# Reading the interface between a nanobody and a DUF427 protein

The target was a DUF427 domain-containing protein from Acuticoccus, possibly represented here by just one domain. Its site consisted mostly of loops, with contributions from helix and strand, and mixed proline and aromatic rings with charged side chains.

Target sequence: MPNPAPGFRARPDHKVLVDSGPDAVTVRYGDAIVAASTAGLVVREDGYPARAYVPRDDVDVQLIPSEHTTYCPFKGRTVYFHVTVAGTRLADAAWSYPEPYDEMERIAGHVAFDDRFEIAIG

Starting nanobody: ELQLVESGGGLVQAGGSLTVSCAASGFTFSKVPMGWSRQAPGKERELVAYIFSEGKAVYEDTVKGRFTISRDNAKNTLYLQMNSLKPEDTAMYYCARFAAGPDGRDYWGQGTQVTVSG

Computed backbone of the complex, before any changes:
Amino acid sequence: MPNPAPGFRARPDHKVLVDSGPDAVTVRYGDAIVAASTAGLVVREDGYPARAYVPRDDVDVQLIPSEHTTYCPFKGRTVYFHVTVAGTRLADAAWSYPEPYDEMERIAGHVAFDDRFEIAIG
Amino acid sequence: ELQLVESGGGLVQAGGSLTVSCAASGFTFSKVPMGWSRQAPGKERELVAYIFSEGKAVYEDTVKGRFTISRDNAKNTLYLQMNSLKPEDTAMYYCARFAAGPDGRDYWGQGTQVTVSG
């Protein structure tokens, strides 16, 4: 069944691009490696900074499901995780789209991290 | 400093109407998308309506045609007009301010209770 994003009815010119990512993506918190992947994706969206998404299986730290959720009219329902790294719990610091709209299908099964983390490409 | 203060909730009979509002401060209201979410007892919070900065709106399917989201950028106020209310609309209604991207922070107010008796 098609599941198109409804946001494009309100904003048909809104641009969202999903690229196969760089050769390597590393997500860090201080000196701790949170994720390292050669299969990351980069989402480029009007009005937002570019965002790396890494496969869930490439995340090397504990992700604790949060009750926090949000909604994006272009991507779908967003679920959040608390991230535990190096003895520190970072509330709602990561997110995923478990059932993304058709236009964003490629980011299913991937996790993104907020700006408390440092992301290196390359 | 960011504040979202909901008001206008109450008890209403099924089939009735109610408007809730949200006074916003501490950010540039006219530049960000806003919305309403709701949470009934024992259920997950769900987005009800989303409104872009220019006023275009998206609605959850079960409220389309009954609810209208609007914004007054001059007064920094968000509205939700609810018509044809049903007992299943009973919930705490939260005003939401959305950040740029999911890496920012979405903020919610403390909520205003809407109770629909049938």

Residues are numbered sequentially along each chain, without an antibody numbering scheme. Every structure and every effect on binding described here came from computation rather than experiment.

At the start, the binder's second complementarity-determining loop, CDR2, lay against target P6, A10, R11, P73 and F74. CDR3 reached target R51, T70 and W95, while the framework met target Y71 and R77. Each new design was made from the best design so far and compared with it.

## 1. F52→Q

In CDR2, F52 rested against target A10, R11, P73 and F74. With glutamine in its place, the design scored far below the start, and no reliable bound arrangement emerged. A smaller, polar amide probably could not replace the broad nonpolar face of the ring, so F52 stayed.

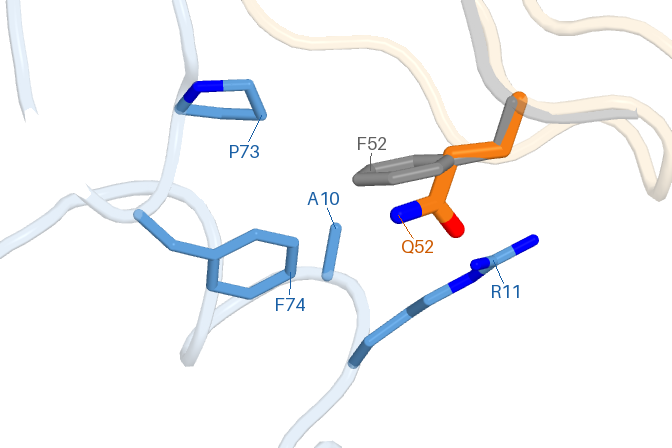
F52→Q laid onto the earlier pose, with the old side chain gray, the new one orange, and target A10, R11, P73 and F74 blue. Dashes in these pictures mark polar contacts in a single prediction; the text follows the consensus of the predictions, so the two can differ.

## 2. D106→E

This mutation lengthened CDR3's D106, which touched target T70, by one methylene group. The design was predicted to bind better and became the best design so far.

E106 kept the T70 contact, hydrogen-bonded to the backbone of target Y71 and formed a salt bridge with target R77. The extra reach probably brought the carboxylate within range of both partners. The pose also shifted: binder A99 met target T70, the backbone of binder G104 hydrogen-bonded to target H68, and binder D103 approached the similarly charged target D114.

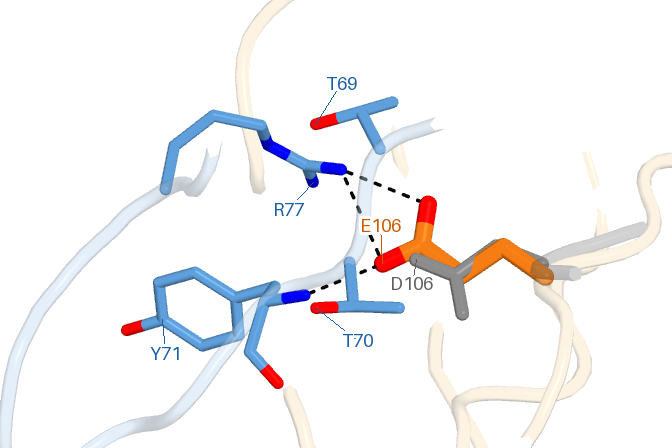
D106→E beside target T69, T70, Y71 and R77, with the old binder laid onto the new pose.

## 3. G104→D

Aspartate replaced CDR3's G104, whose backbone hydrogen-bonded to target H68. The design ranked higher, and D104 was carried forward with E106. The new residue only grazed target H68 and T70, so its contacts did not explain the gain. One possibility was that replacing glycine restricted the loop's flexibility.

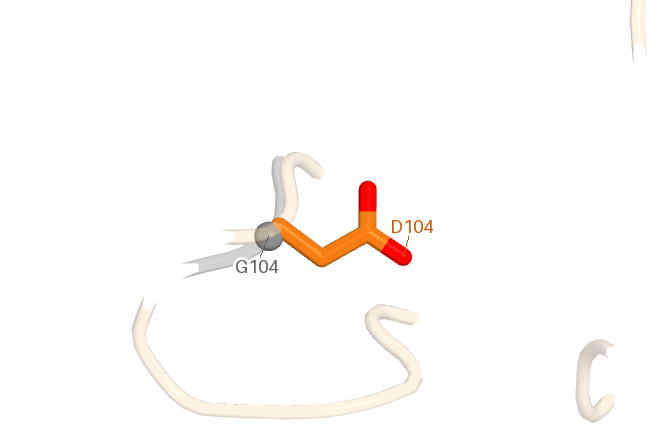
G104→D, with no target residue near enough to be drawn.

## 4. K56→F and D104→L

Two charged binder residues became hydrophobic: K56 in CDR2, which lay against target A10, and D104 in CDR3, which brushed target H68 and T70. The result was a far poorer predicted binder that could not be placed on the target with confidence. Either mutation, or both, could have been responsible.

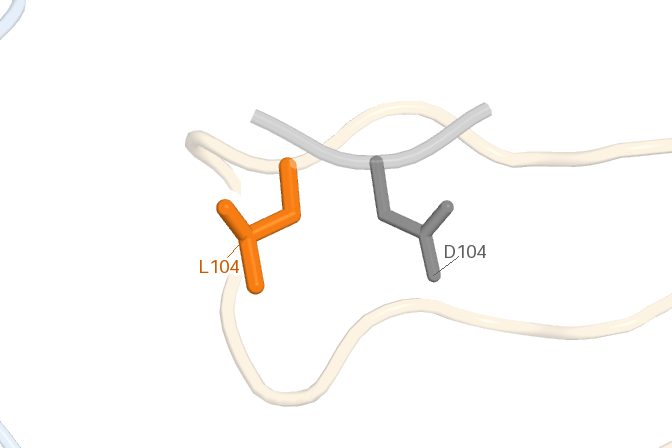
D104→L, shown without target residues because none lay close enough.

## 5. E106→Y

Tyrosine replaced binder E106, which engaged target T70, the Y71 backbone and R77. The design ranked far lower than design 3.

Y106 lay against target H68, T69 and T70 but made neither of glutamate's polar interactions. Binder A99 and R105 also lost their packing against target T70 and H68, respectively. Binder D103 gained a salt bridge with target R51 and moved away from target D114, but this apparently did not compensate.

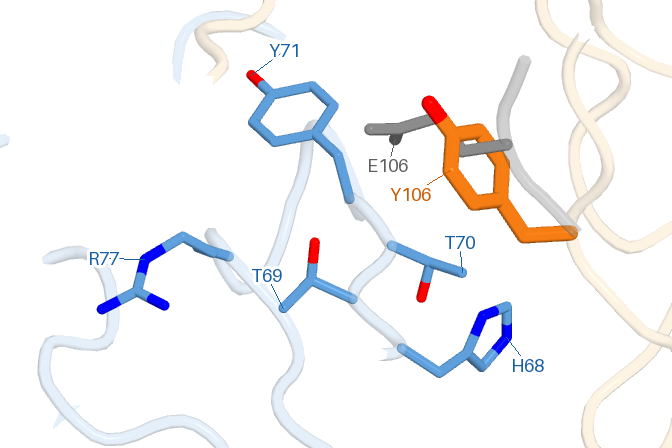
E106→Y among target H68, T69, T70, Y71 and R77.

## 6. E106→L

The same glutamate, with its links to target T70, Y71 and R77, was changed to leucine. Predicted binding was far worse. L106 retained only the T70 contact, since a hydrocarbon side chain can form neither a hydrogen bond nor a salt bridge. Together, the aspartate, tyrosine and leucine variants suggested that this position needed both negative charge and sufficient length.

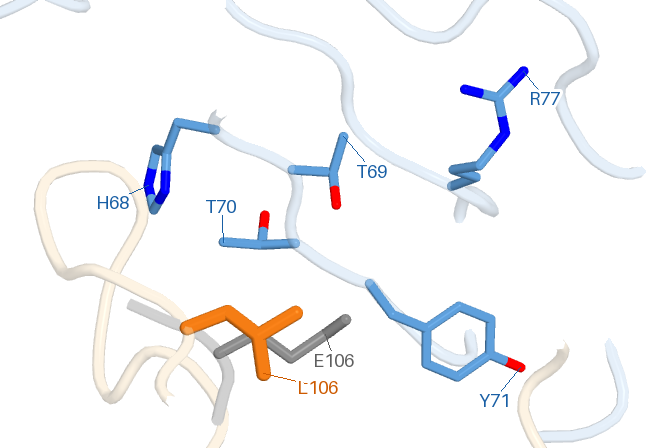
E106→L with target H68, T69, T70, Y71 and R77.

## 7. R105→S

In CDR3, R105 packed against and hydrogen-bonded to target H68, and formed a salt bridge with target D92. Shortening it to serine gave a design that scored far below the best design so far. S105 made only glancing contact with H68 and none with D92, although this result alone could not show that those losses caused the drop.

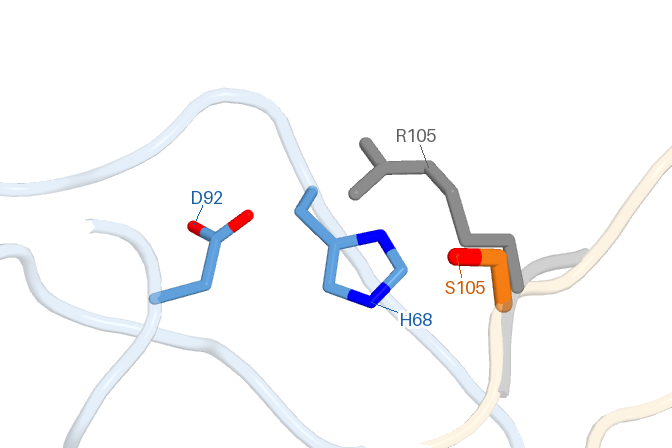
R105→S near target H68 and D92.

## 8. R105→Y

Tyrosine was next tried in place of binder R105, the partner of target H68 and D92. This design was also a far poorer predicted binder. Y105 touched both residues but made no salt bridge. Two other hydrogen bonds disappeared, from the binder's P102 backbone to target Y80 and from binder E106 to the target's Y71 backbone. The ring may therefore have disturbed how CDR3 sat.

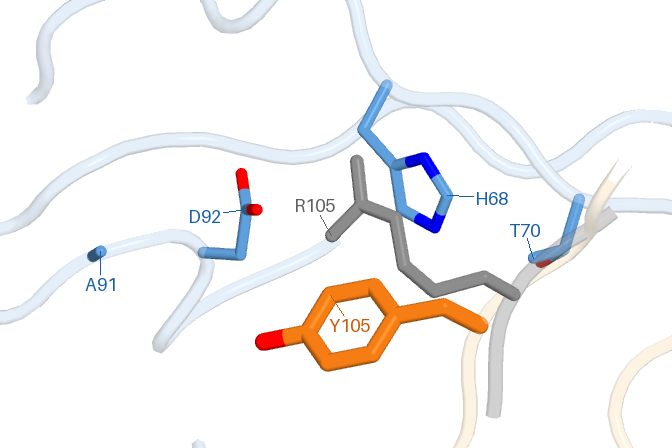
R105→Y alongside target H68, T70, A91 and D92.

## 9. V58→I and F98→M

Isoleucine replaced CDR2's V58, which touched target P6, and methionine replaced CDR3's F98, which rested on target Y71. The design scored above design 3 and became the best design so far, carrying both mutations forward.

I58 reached target A10 and P73 as well as P6, while M98 maintained the Y71 contact. Isoleucine's extra carbon plausibly filled the nonpolar patch more fully, but neither mutation was tested alone, so the gain belonged to the pair.

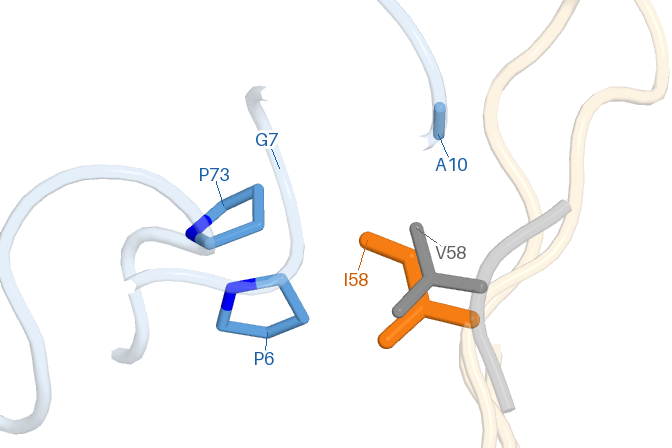
V58→I beside target P6, G7, A10 and P73.

## 10. E54→D and R105→E

These mutations shortened CDR2's E54, which formed a salt bridge with target R11, and reversed the charge of binder R105, which contacted target H68 and D92. The design ranked lower than design 9. D54 preserved its salt bridge, whereas E105 kept only the H68 contact. An acid near target D92 may have been unfavorable, though the shorter reach at position 54 could also have mattered.

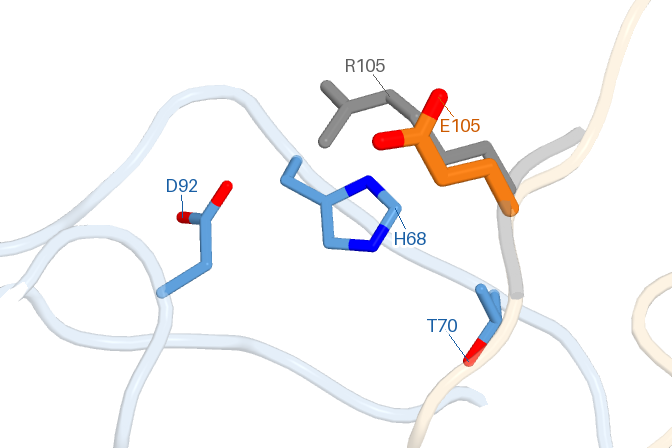
R105→E with target H68, T70 and D92.

## 11. A99→K and D103→P

Within CDR3, lysine replaced A99, which touched target T70, and proline replaced D103, which sat near the target acids D114 and D115. The design was predicted to bind worse.

K99 still met T70, P103 rested against D114, and binder K56 gained a hydrogen bond to the target's A10 backbone. These contacts offered no clear explanation. Lysine's bulk or proline's constrained backbone might have strained the loop.

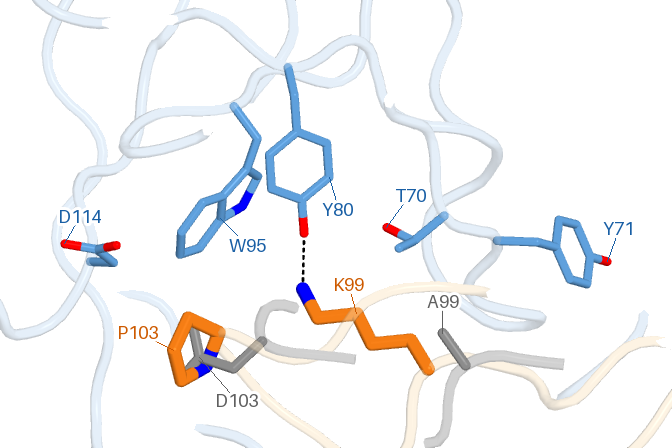
A99→K and D103→P among target T70, Y71, Y80, W95 and D114.

## 12. D103→S

Binder D103 alone was changed to serine, removing the negative charge near target D114 and D115. The design ranked about level with design 9 and was not adopted. S103 had no consistent contact with the target. The apparent repulsion had perhaps cost little, as can happen when water screens exposed charges.

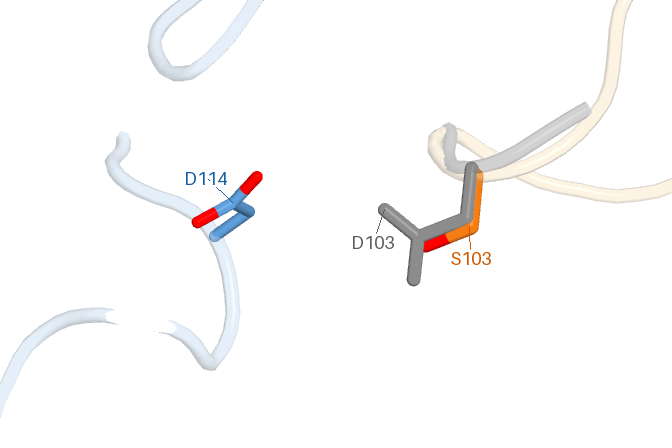
D103→S near target D114.

## 13. E54→I and D104→I

Isoleucines replaced binder E54, the salt-bridge partner of target R11, and binder D104, which lightly touched target H68 and T70. The design scored far below the best design so far.

I54 lay against R11 without pairing with its charge, and I104 made no steady contact. Backbone hydrogen bonds from binder A100 to target Y48 and from binder P102 to target Y80 were also lost. Both the missing salt bridge and an unsettled CDR3 could have contributed.

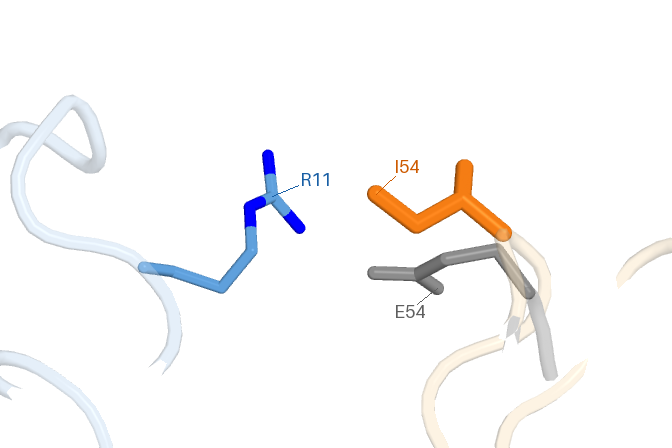
E54→I beside target R11.

## 14. A100→I

CDR3's A100, which hydrogen-bonded through its backbone to target Y48, became isoleucine. Predicted binding was essentially unchanged, and alanine was retained. I100 made the same bond and added no contacts, consistent with an interaction that depended little on the side chain.

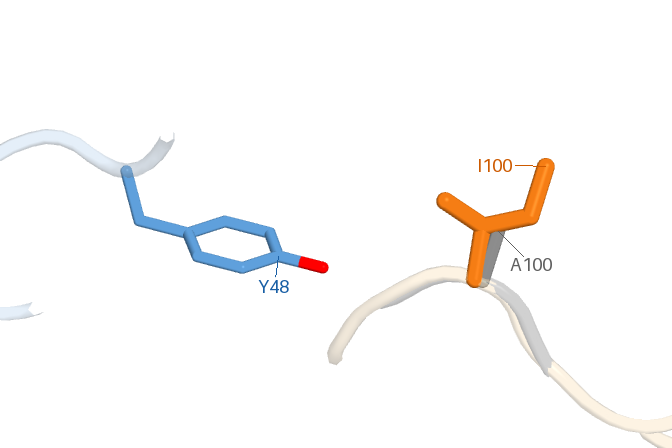
A100→I next to target Y48.

## 15. I58→Q and D104→L

Glutamine replaced binder I58, which nestled against target P6, A10 and P73, while leucine replaced binder D104 at the fringe of target H68 and T70. The design ranked far lower, and its placement on the target was uncertain. A polar amide probably suited the nonpolar patch poorly. However, D104→L had also appeared in design 4 and might have contributed to both drops.

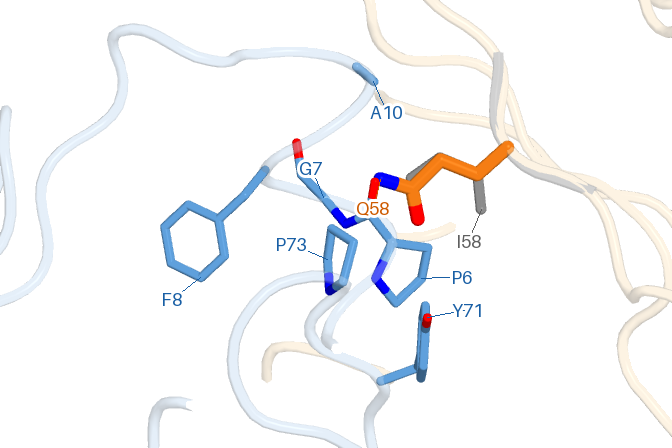
I58→Q laid onto the earlier pose, with target P6, G7, F8, A10, Y71 and P73.

## 16. E54→Y

Binder E54, paired with target R11, was changed on its own to tyrosine. This made a far poorer predicted binder. Y54 both packed against R11 and hydrogen-bonded to it, suggesting that contact from a bulky neutral residue could not substitute for an opposite charge.

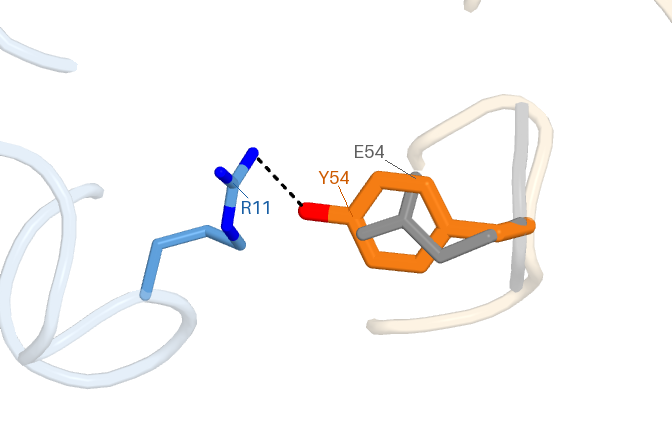
E54→Y with target R11.

## 17. R105→G

Glycine removed the side chain of binder R105, which lay against target H68 and formed a salt bridge with target D92. The design scored about the same as design 9, which remained the best design so far.

G105 only skimmed target H68 and T70, so the salt bridge appeared dispensable here. The contacts did not explain why serine had fared so differently. Glycine may have permitted a backbone shape that serine and tyrosine did not, but those two were also tested before positions 58 and 98 changed.

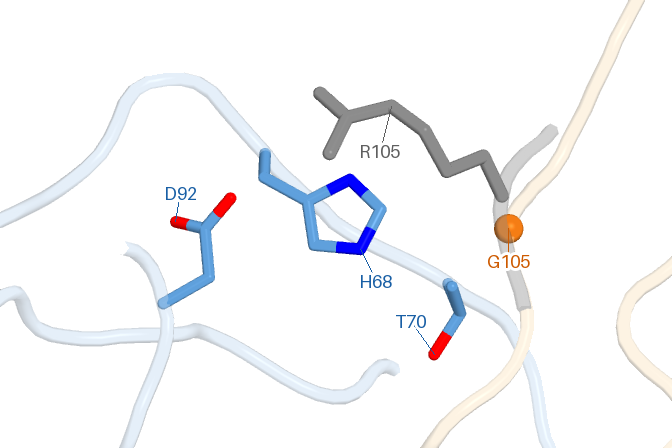
R105→G near target H68, T70 and D92.

## 18. K56→F and I58→W

Aromatic residues replaced two CDR2 side chains: K56, now in marginal contact with target A10 and R11, and I58, seated against target P6, A10 and P73. The design was predicted to bind far worse and yielded no dependable pose. Tryptophan may have been too large for the patch, although K56→F, shared with design 4, could also have been responsible.

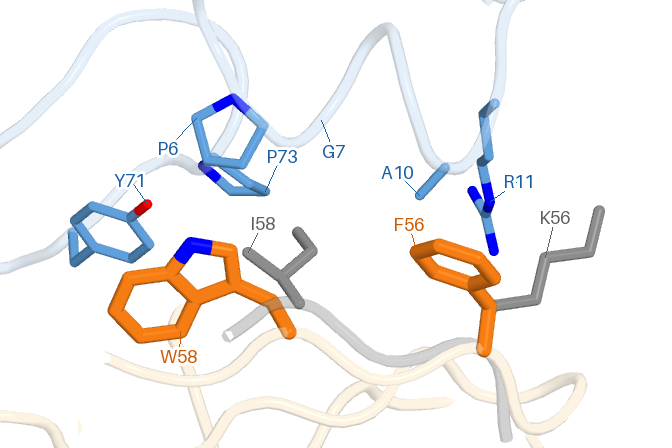
I58→W and K56→F among target P6, G7, A10, R11, Y71 and P73.

## What this target wants from a binder

Design 9 was the best overall and ranked far higher than the start, with a confidently predicted interface. It carried V58→I, F98→M, G104→D and D106→E.

Final nanobody: ELQLVESGGGLVQAGGSLTVSCAASGFTFSKVPMGWSRQAPGKERELVAYIFSEGKAIYEDTVKGRFTISRDNAKNTLYLQMNSLKPEDTAMYYCARMAAGPDDREYWGQGTQVTVSG

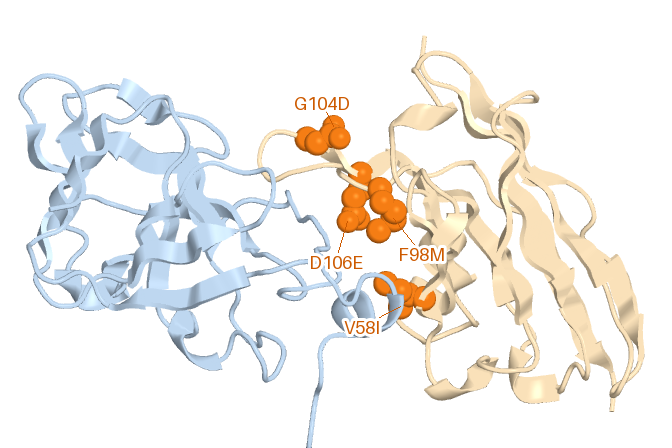
The final complex, with the target pale blue, the binder pale orange, and the side chains that differed from the start as orange spheres.

The predictions favored close nonpolar packing around target P73. Binder F52 supplied an aromatic face there, and the medium-sized I58 spanned target P6, A10 and P73. Binder L47, Y50 and M98 covered target Y71, though their individual contributions were not tested.

Around this patch, the predictions favored acids facing the target's arginines: binder E54 opposite R11, and binder E106, long enough to reach both R77 and the Y71 backbone. CDR3 also made backbone hydrogen bonds from A100 and P102 to target Y48 and Y80. Aspartate was preferred to glycine at binder position 104, arginine and glycine were comparable at 105, and isoleucine at 100 and serine at 103 were tolerated.

The clearest changes to avoid for predicted binding were glutamine at binder position 52, tyrosine at 54, serine or tyrosine at 105, and leucine or tyrosine at 106. Polar or very large residues at 58, phenylalanine at 56, hydrophobic residues at 104 and an acid at 105 were also suspect, as were lysine at 99 and proline at 103, but that evidence came only from paired mutations.